The target is a protein from a Candidatus Aminicenantes bacterium that contains the N-terminal domain of a PadR transcription regulator. The site considered here is a surface of strands bordered by loops and helices, and the binder is a nanobody of 114 residues.

The target sequence is: MRREMTYLSRIEEILLLAIWKLKENAYGIAIRRQVEKDTGISWLSEAIYAPLSRLKDKGYVTSIKAQRSTEKGGRPRIYYQLSPSGLGKLASLQKVNQSLWEGVPDLKKAAENG

The starting nanobody sequence is: QVQLVETGGGLVQPGGSLRLSCTASGFDFSYYWGTWYRQAPGKQRELVAVISSSGGITNYTDSVRGRFTISRDNTKNMVYLQMNSLKPEDTAVYYCNVQGAASWGQGTQVTVSS

Folding the sequences together gives this model.
Amino acid sequence: MRREMTYLSRIEEILLLAIWKLKENAYGIAIRRQVEKDTGISWLSEAIYAPLSRLKDKGYVTSIKAQRSTEKGGRPRIYYQLSPSGLGKLASLQKVNQSLWEGVPDLKKAAENG
Amino acid sequence: QVQLVETGGGLVQPGGSLRLSCTASGFDFSYYWGTWYRQAPGKQRELVAVISSSGGITNYTDSVRGRFTISRDNTKNMVYLQMNSLKPEDTAVYYCNVQGAASWGQGTQVTVSS
Repeated sequence: MRREMTYLSRIEEILLLAIWKLKENAYGIAIRRQVEKDTGISWLSEAIYAPLSRLKDKGYVTSIKAQRSTEKGGRPRIYYQLSPSGLGKLASLQKVNQSLWEGVPDLKKAAENG
Repeated sequence: QVQLVETGGGLVQPGGSLRLSCTASGFDFSYYWGTWYRQAPGKQRELVAVISSSGGITNYTDSVRGRFTISRDNTKNMVYLQMNSLKPEDTAVYYCNVQGAASWGQGTQVTVSS
């Protein structure tokens, strides 16, 4: 079990979620926009590309050059997707996150009443 | 257990057609991009075609573009490759997969010769 325990950085986890939410539409600009939507933070390309590369090295994400069949004259894009192991990792992280937040009340209400 | 079964190969004359089929068990193709690869004797396995999880985004290697069409039927958990205008250089064992999967099927032999 020790060798199977892999922690992702916060941005890596956010990227897996962004790719999942985008389904088949997870190309560079779309991923960046989704991350900005999810975090409220504007991200530089380097801040997205390096963790994507690490996720690919870990086997959690793959990429492929492709294009929509309905686009005439359109340029191919690089699309990202979760591998089977990547989807499994995201599901595992979802369970861990649920456990970590168990017993924590609505902190916004607690902060408003303090 | 993920199992991939390729069918539809055979011997055809130059200019002929074949339709390959790919079925999977142990997982749902609809979550993943489908792929076809081929391997000629003494050569590395090469990507032939990819299709997005819904079927709306595709790509092909240059040597087959315009002659091959990848498609899928998610209700049957199947991916297909329609091969037209076959040439001797298309002779290979053809494999289907999902992007990032570690296991391969047996493949199906396609032989194009007069």

All structures and effects on binding described here are computed predictions, not laboratory measurements. Residues are numbered sequentially along each chain, without an antibody numbering scheme. Each mutant is made from and compared with the parent sequence, meaning the best design up to that point.

The first mutant changes isoleucine 57 to proline and asparagine 59 to aspartate in CDR2, the second binding loop. Ile57 lies against target Glu24, Ala66, Gln67, Arg68 and Tyr79, while Asn59 hydrogen-bonds to the backbone of target Lys65 and touches Ala66. In prediction, this looks like a large step backward, and no reliable complex emerges. Proline may distort the backbone, and aspartate cannot donate the amide's hydrogen bond, but their effects cannot be separated.

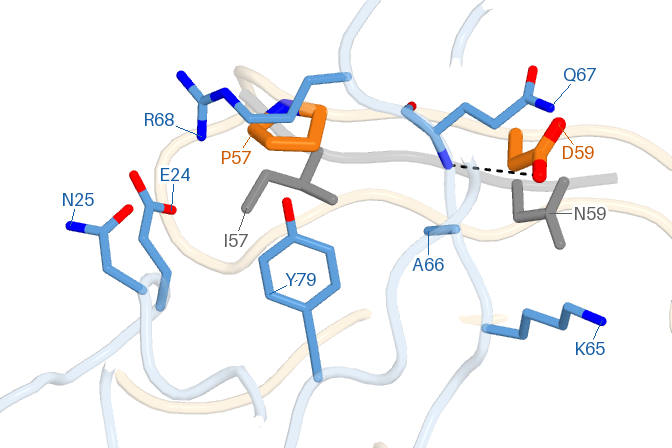
Isoleucine 57 to proline and asparagine 59 to aspartate, with old side chains gray, new ones orange, and target residues, including Lys65, Ala66 and Tyr79, blue. Throughout, dashed lines are the polar contacts of just the one model drawn; some don't hold up in repeat predictions, and the text doesn't count them.

Tryptophan 33 to threonine alters a CDR1 residue that rests on target Glu24, Ile64, Ala66, Tyr79 and Gln81. For the modelled complex, this is a strongly affinity-reducing change. The binder can no longer be placed with confidence, probably because threonine is too small to cover this broad patch.

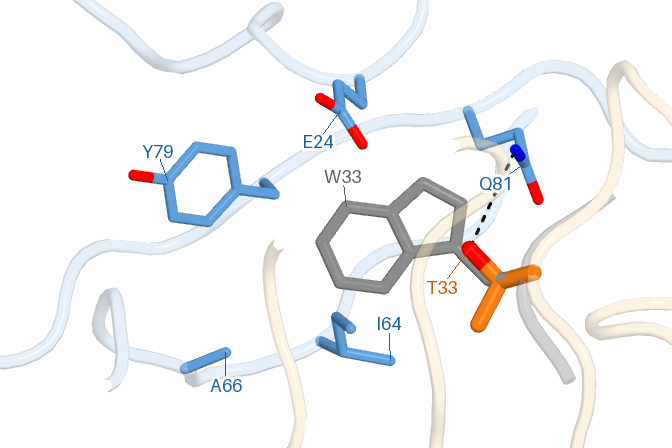
Tryptophan 33 to threonine, with target Glu24, Ile64, Tyr79 and Gln81.

Glycine 56 to serine adds a side chain where the CDR2 backbone bonds to that of target Ser69. Predicted binding is probably indistinguishable from that of the parent sequence. Ser56 keeps this bond and adds hydrogen bonds to target Glu24, Arg68 and Ser69, which may only repay the cost of displacing water.

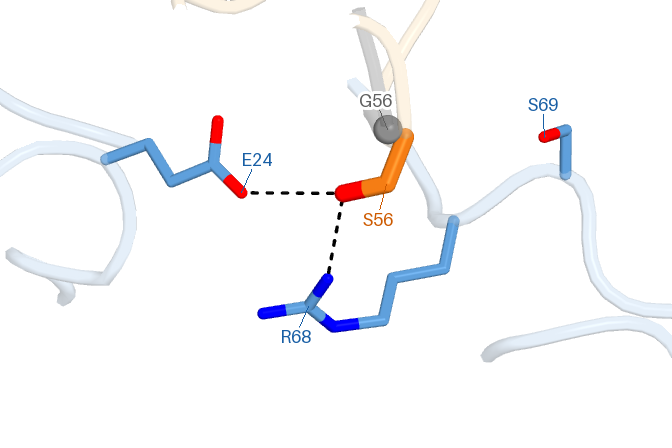
Glycine 56 to serine, with target Glu24, Arg68 and Ser69.

Threonine 58 to phenylalanine changes a CDR2 residue paired, backbone to backbone, with target Gln67. Computed affinity is retained. The pairing survives and the ring meets target Ser69, suggesting that the main chain matters most here.

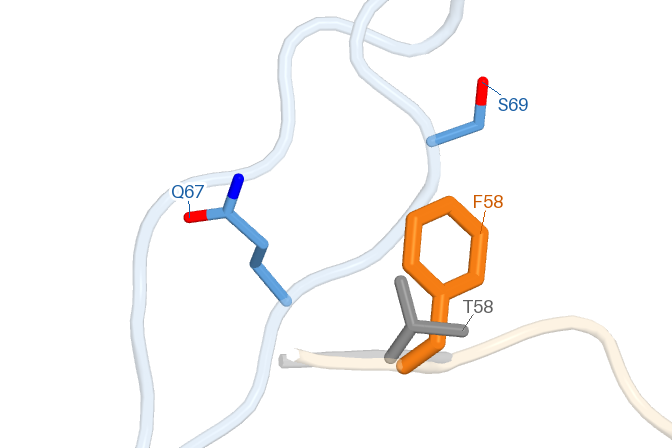
Threonine 58 to phenylalanine, with target Gln67 and Ser69.

The next mutant combines tyrosine 32 to phenylalanine in CDR1 with serine 52 to asparagine in CDR2. Tyr32 rests on target Pro84, and Ser52 both touches and hydrogen-bonds to target Glu24. As modelled, the pair looks like a step backward. Phe32 extends its contact to target Ser83 and Leu87, and Asn52 keeps the hydrogen bond. However, target Glu24 loses its packing with binder positions 33 and 52 and its bond to the backbone of binder Ser54. The larger asparagine may disturb this arrangement, although neither mutation is tested alone.

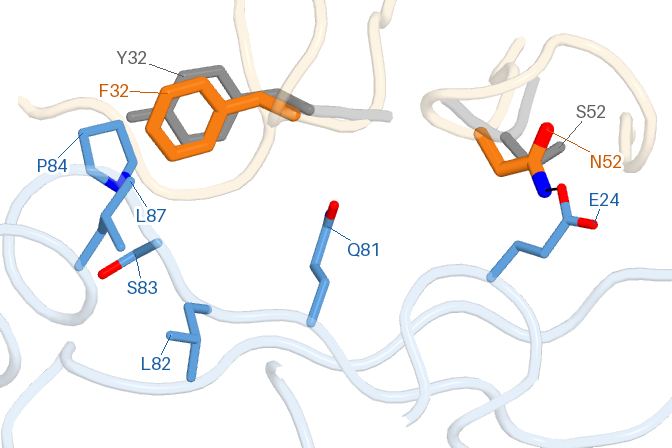
Tyrosine 32 to phenylalanine and serine 52 to asparagine, with target Glu24, Ser83, Pro84 and Leu87.

Tyrosine 32 to histidine replaces the same ring over target Pro84. For the complex, the change is predicted to be affinity-neutral. His32 contacts target Pro84 and Leu87, so a smaller aromatic ring appears sufficient.

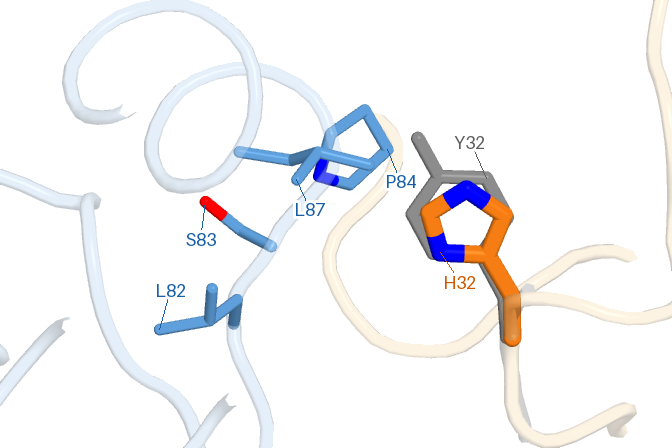
Tyrosine 32 to histidine, with target Pro84 and Leu87.

Glycine 56 to glutamate puts a charge at the position whose backbone pairs with target Ser69. Predicted binding is probably tighter, and this mutant becomes the parent sequence. Glu56 preserves the pairing and forms a salt bridge with target Arg68, though it also approaches the like charge of target Glu24. Since neutral serine brings no gain, the attraction to arginine plausibly supplies the benefit and outweighs the repulsion.

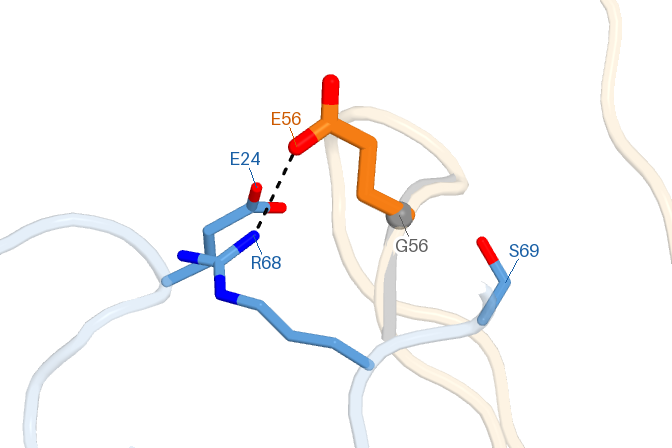
Glycine 56 to glutamate, with target Glu24, Arg68 and Ser69.

Serine 54 to threonine adds a methyl group to a CDR2 residue that bonds to target Glu24 through both backbone and hydroxyl. Expected affinity stays at about the level of the parent sequence. Thr54 keeps these bonds and leans on the glutamate, while binder Tyr31 gains contact with target Trp20. The shared hydroxyl probably makes the two residues interchangeable.

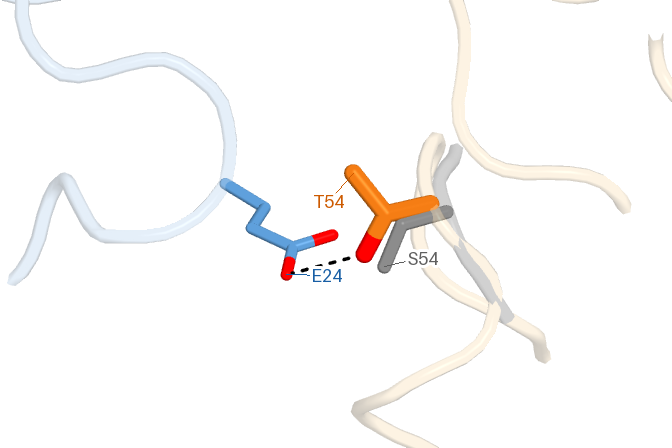
Serine 54 to threonine, with target Glu24.

Isoleucine 57 to leucine moves the branch point of the side chain lying against target Glu24, Ala66, Gln67, Arg68 and Tyr79. In prediction, the mutant looks neither better nor worse, and isoleucine stays. Leu57 holds target Gln67, Arg68 and Tyr79 but leaves the others, and binder Asn59 also loses target Ala66. The remaining packing seems to be enough.

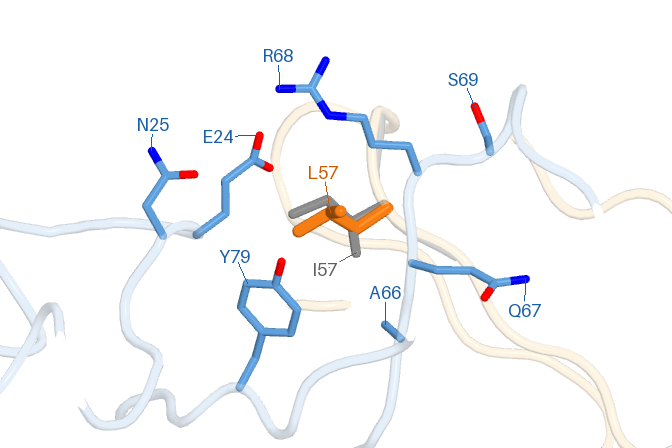
Isoleucine 57 to leucine, with target Glu24, Ala66, Gln67, Arg68 and Tyr79.

Tyrosine 32 to valine exchanges a ring that, in the current parent sequence, touches target Pro84 and Leu87. For the modelled complex, this change reduces affinity. Val32 makes no consistent contact with the target, presumably because it lacks the reach of tyrosine or histidine.

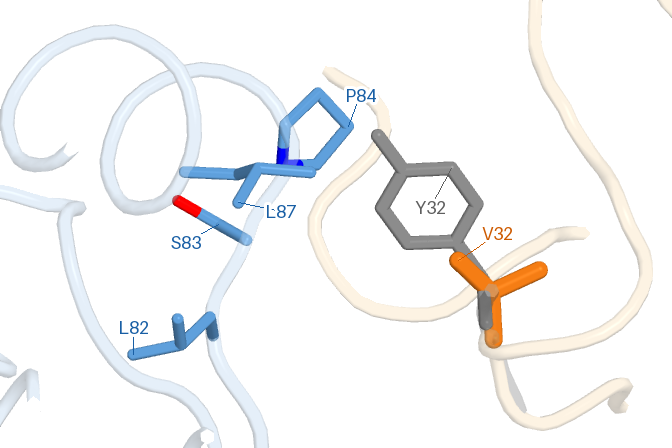
Tyrosine 32 to valine, with target Pro84 and Leu87.

Tryptophan 33 to phenylalanine changes the ring that covers target Glu24, Ile64, Ala66, Tyr79 and Gln81. Computed binding is probably tighter, and the mutation is carried forward. Phe33 keeps all these partners except Ala66, and its backbone now bonds to target Gln81. Binder Tyr31 also gains a backbone bond to that glutamine and packs against target Trp20 and Lys23. The smaller ring may let CDR1 settle closer while still covering a patch that threonine cannot.

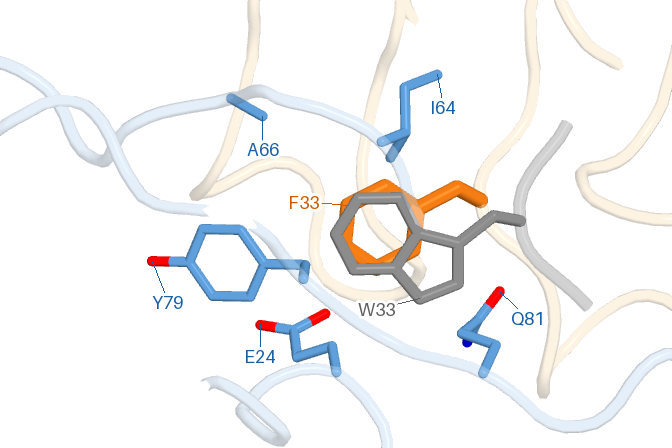
Tryptophan 33 to phenylalanine, with target Glu24, Ile64, Tyr79 and Gln81.

Phenylalanine 33 to valine is then paired with glutamate 56 to tryptophan. Phe33 sits on target Glu24, Ile64, Tyr79 and Gln81, and Glu56 forms its salt bridge with target Arg68. Predicted affinity is greatly diminished, and no dependable binding geometry is found. Loss of the ring at position 33 would fit the threonine result, but exchanging charge for bulk at position 56 may also contribute.

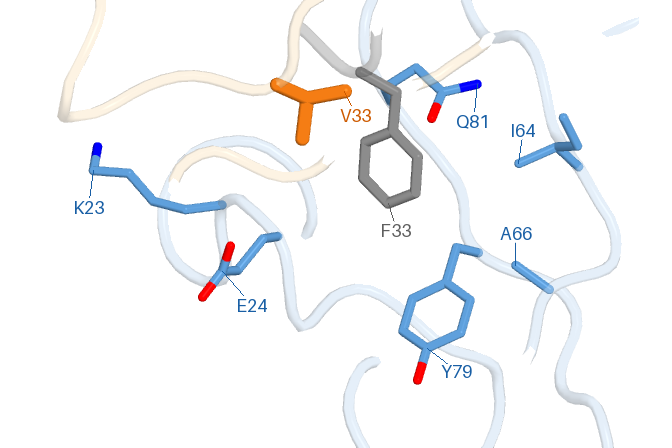
Phenylalanine 33 to valine, with target Glu24, Ile64, Tyr79 and Gln81.

Another mutant joins serine 54 to leucine with asparagine 59 to glutamine. Ser54 bonds to target Glu24, while Asn59 bonds to the backbone of target Lys65 and touches Ala66. As computed, this looks like a setback. Leu54 touches the glutamate and keeps the backbone bond but has no hydroxyl, and Gln59 keeps its bond while shifting onto target Ile64. Binder Val98 gains target Pro84, whereas binder Tyr31 loses target Lys23 and Gln81. The missing hydroxyl and the lost CDR1 contacts are plausible causes, but neither mutation can be singled out.

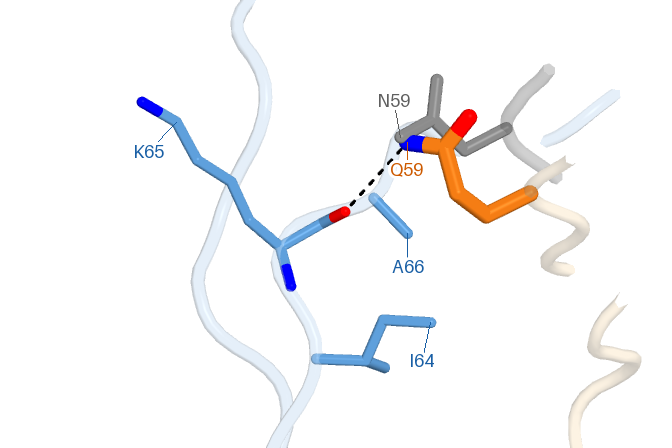
Asparagine 59 to glutamine, with target Ile64, Lys65 and Ala66.

Glycine 100 to valine enlarges a CDR3 residue that only grazes target Thr62, Ser83 and Pro84. For the complex, the change is expected to lower affinity. Val100 packs against these residues, but binder Tyr32 loses target Pro84, suggesting that the new side chain displaces a more useful contact.

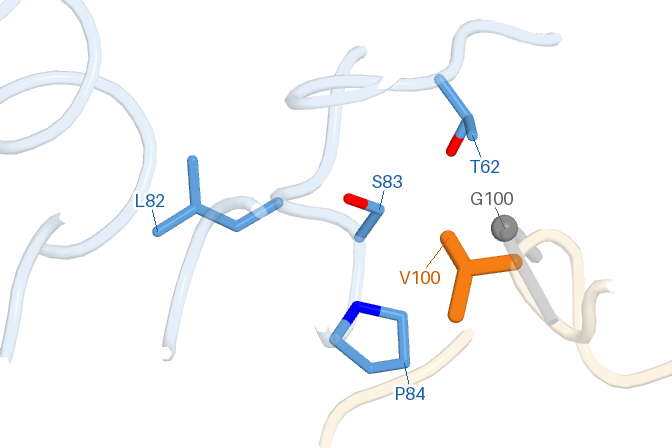
Glycine 100 to valine, with target Thr62, Ser83 and Pro84.

Isoleucine 57 to leucine returns together with glutamine 99 to proline in CDR3. Ile57 touches the same target residues as before, while Gln99 hydrogen-bonds to target Thr62 and lies against Thr62, Ile64 and Gln81. Modelled binding is probably tighter, and both mutations enter the parent sequence. Leu57 again holds target Gln67, Arg68 and Tyr79, binder Asn59 again loses target Ala66, and Pro99 touches only target Thr62. Binder Val98 gains target Pro84, and target Ser69 gains backbone pairing with binder Glu56 and packing with binder Thr58. The earlier neutral result for leucine points to proline, perhaps through a stiffer CDR3, but the parent sequence has since changed and proline is never tested alone.

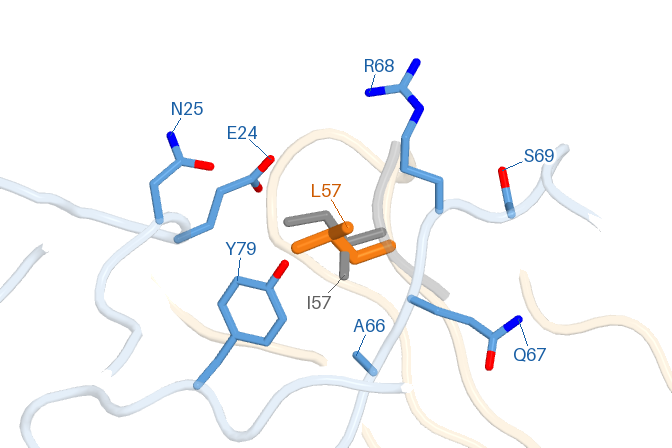
Isoleucine 57 to leucine, with target Gln67, Arg68, Ser69 and Tyr79.

Alanine 102 to aspartate alters a CDR3 residue that has no persistent contact with the target. Predicted affinity is essentially unchanged, and the mutation is not kept. Asp102 likewise finds no partner, which probably explains the indifference.

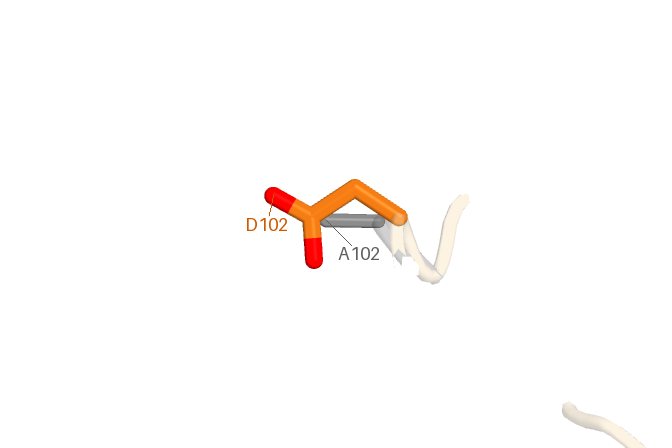
Alanine 102 to aspartate, with no target residue near enough to be drawn.

The best design overall carries tryptophan 33 to phenylalanine, glycine 56 to glutamate, isoleucine 57 to leucine and glutamine 99 to proline. It is predicted to bind far better than the starting nanobody, and its interface is modelled with confidence.

Its sequence is: QVQLVETGGGLVQPGGSLRLSCTASGFDFSYYFGTWYRQAPGKQRELVAVISSSGELTNYTDSVRGRFTISRDNTKNMVYLQMNSLKPEDTAVYYCNVPGAASWGQGTQVTVSS

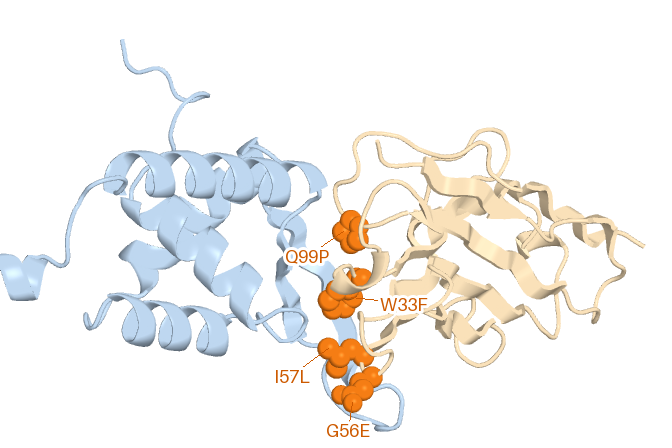
The final complex, with the target pale blue, the binder pale orange and the side chains that differ from the start as orange spheres.

Against this target, the predictions favor a binder that combines aromatic packing from CDR1 with hydrogen bonding from CDR2. Binder position 33 is best served by phenylalanine, lying over target Ile64, Tyr79 and Gln81, with binder Tyr31 packed nearby. Position 32 calls for a ring, tyrosine or histidine, that reaches target Pro84. Small hydroxyl residues at binder positions 52 and 54 suit target Glu24. Glutamate is favored at position 56, although its salt bridge with target Arg68 is not evident in the final model. Position 57 accepts isoleucine or leucine, position 58 appears to work through its backbone, and binder Asn59 supplies an amide to the backbone of target Lys65. In CDR3, the predictions favor proline at 99, at least alongside Leu57, and glycine over valine at 100.

They disfavor small branched residues at positions 32 and 33. On the less certain evidence of paired mutations, they also disfavor removing the hydroxyls around target Glu24, or placing proline at 57 with aspartate at 59. Added contacts often bring no predicted gain, particularly when they come at the expense of those already in place.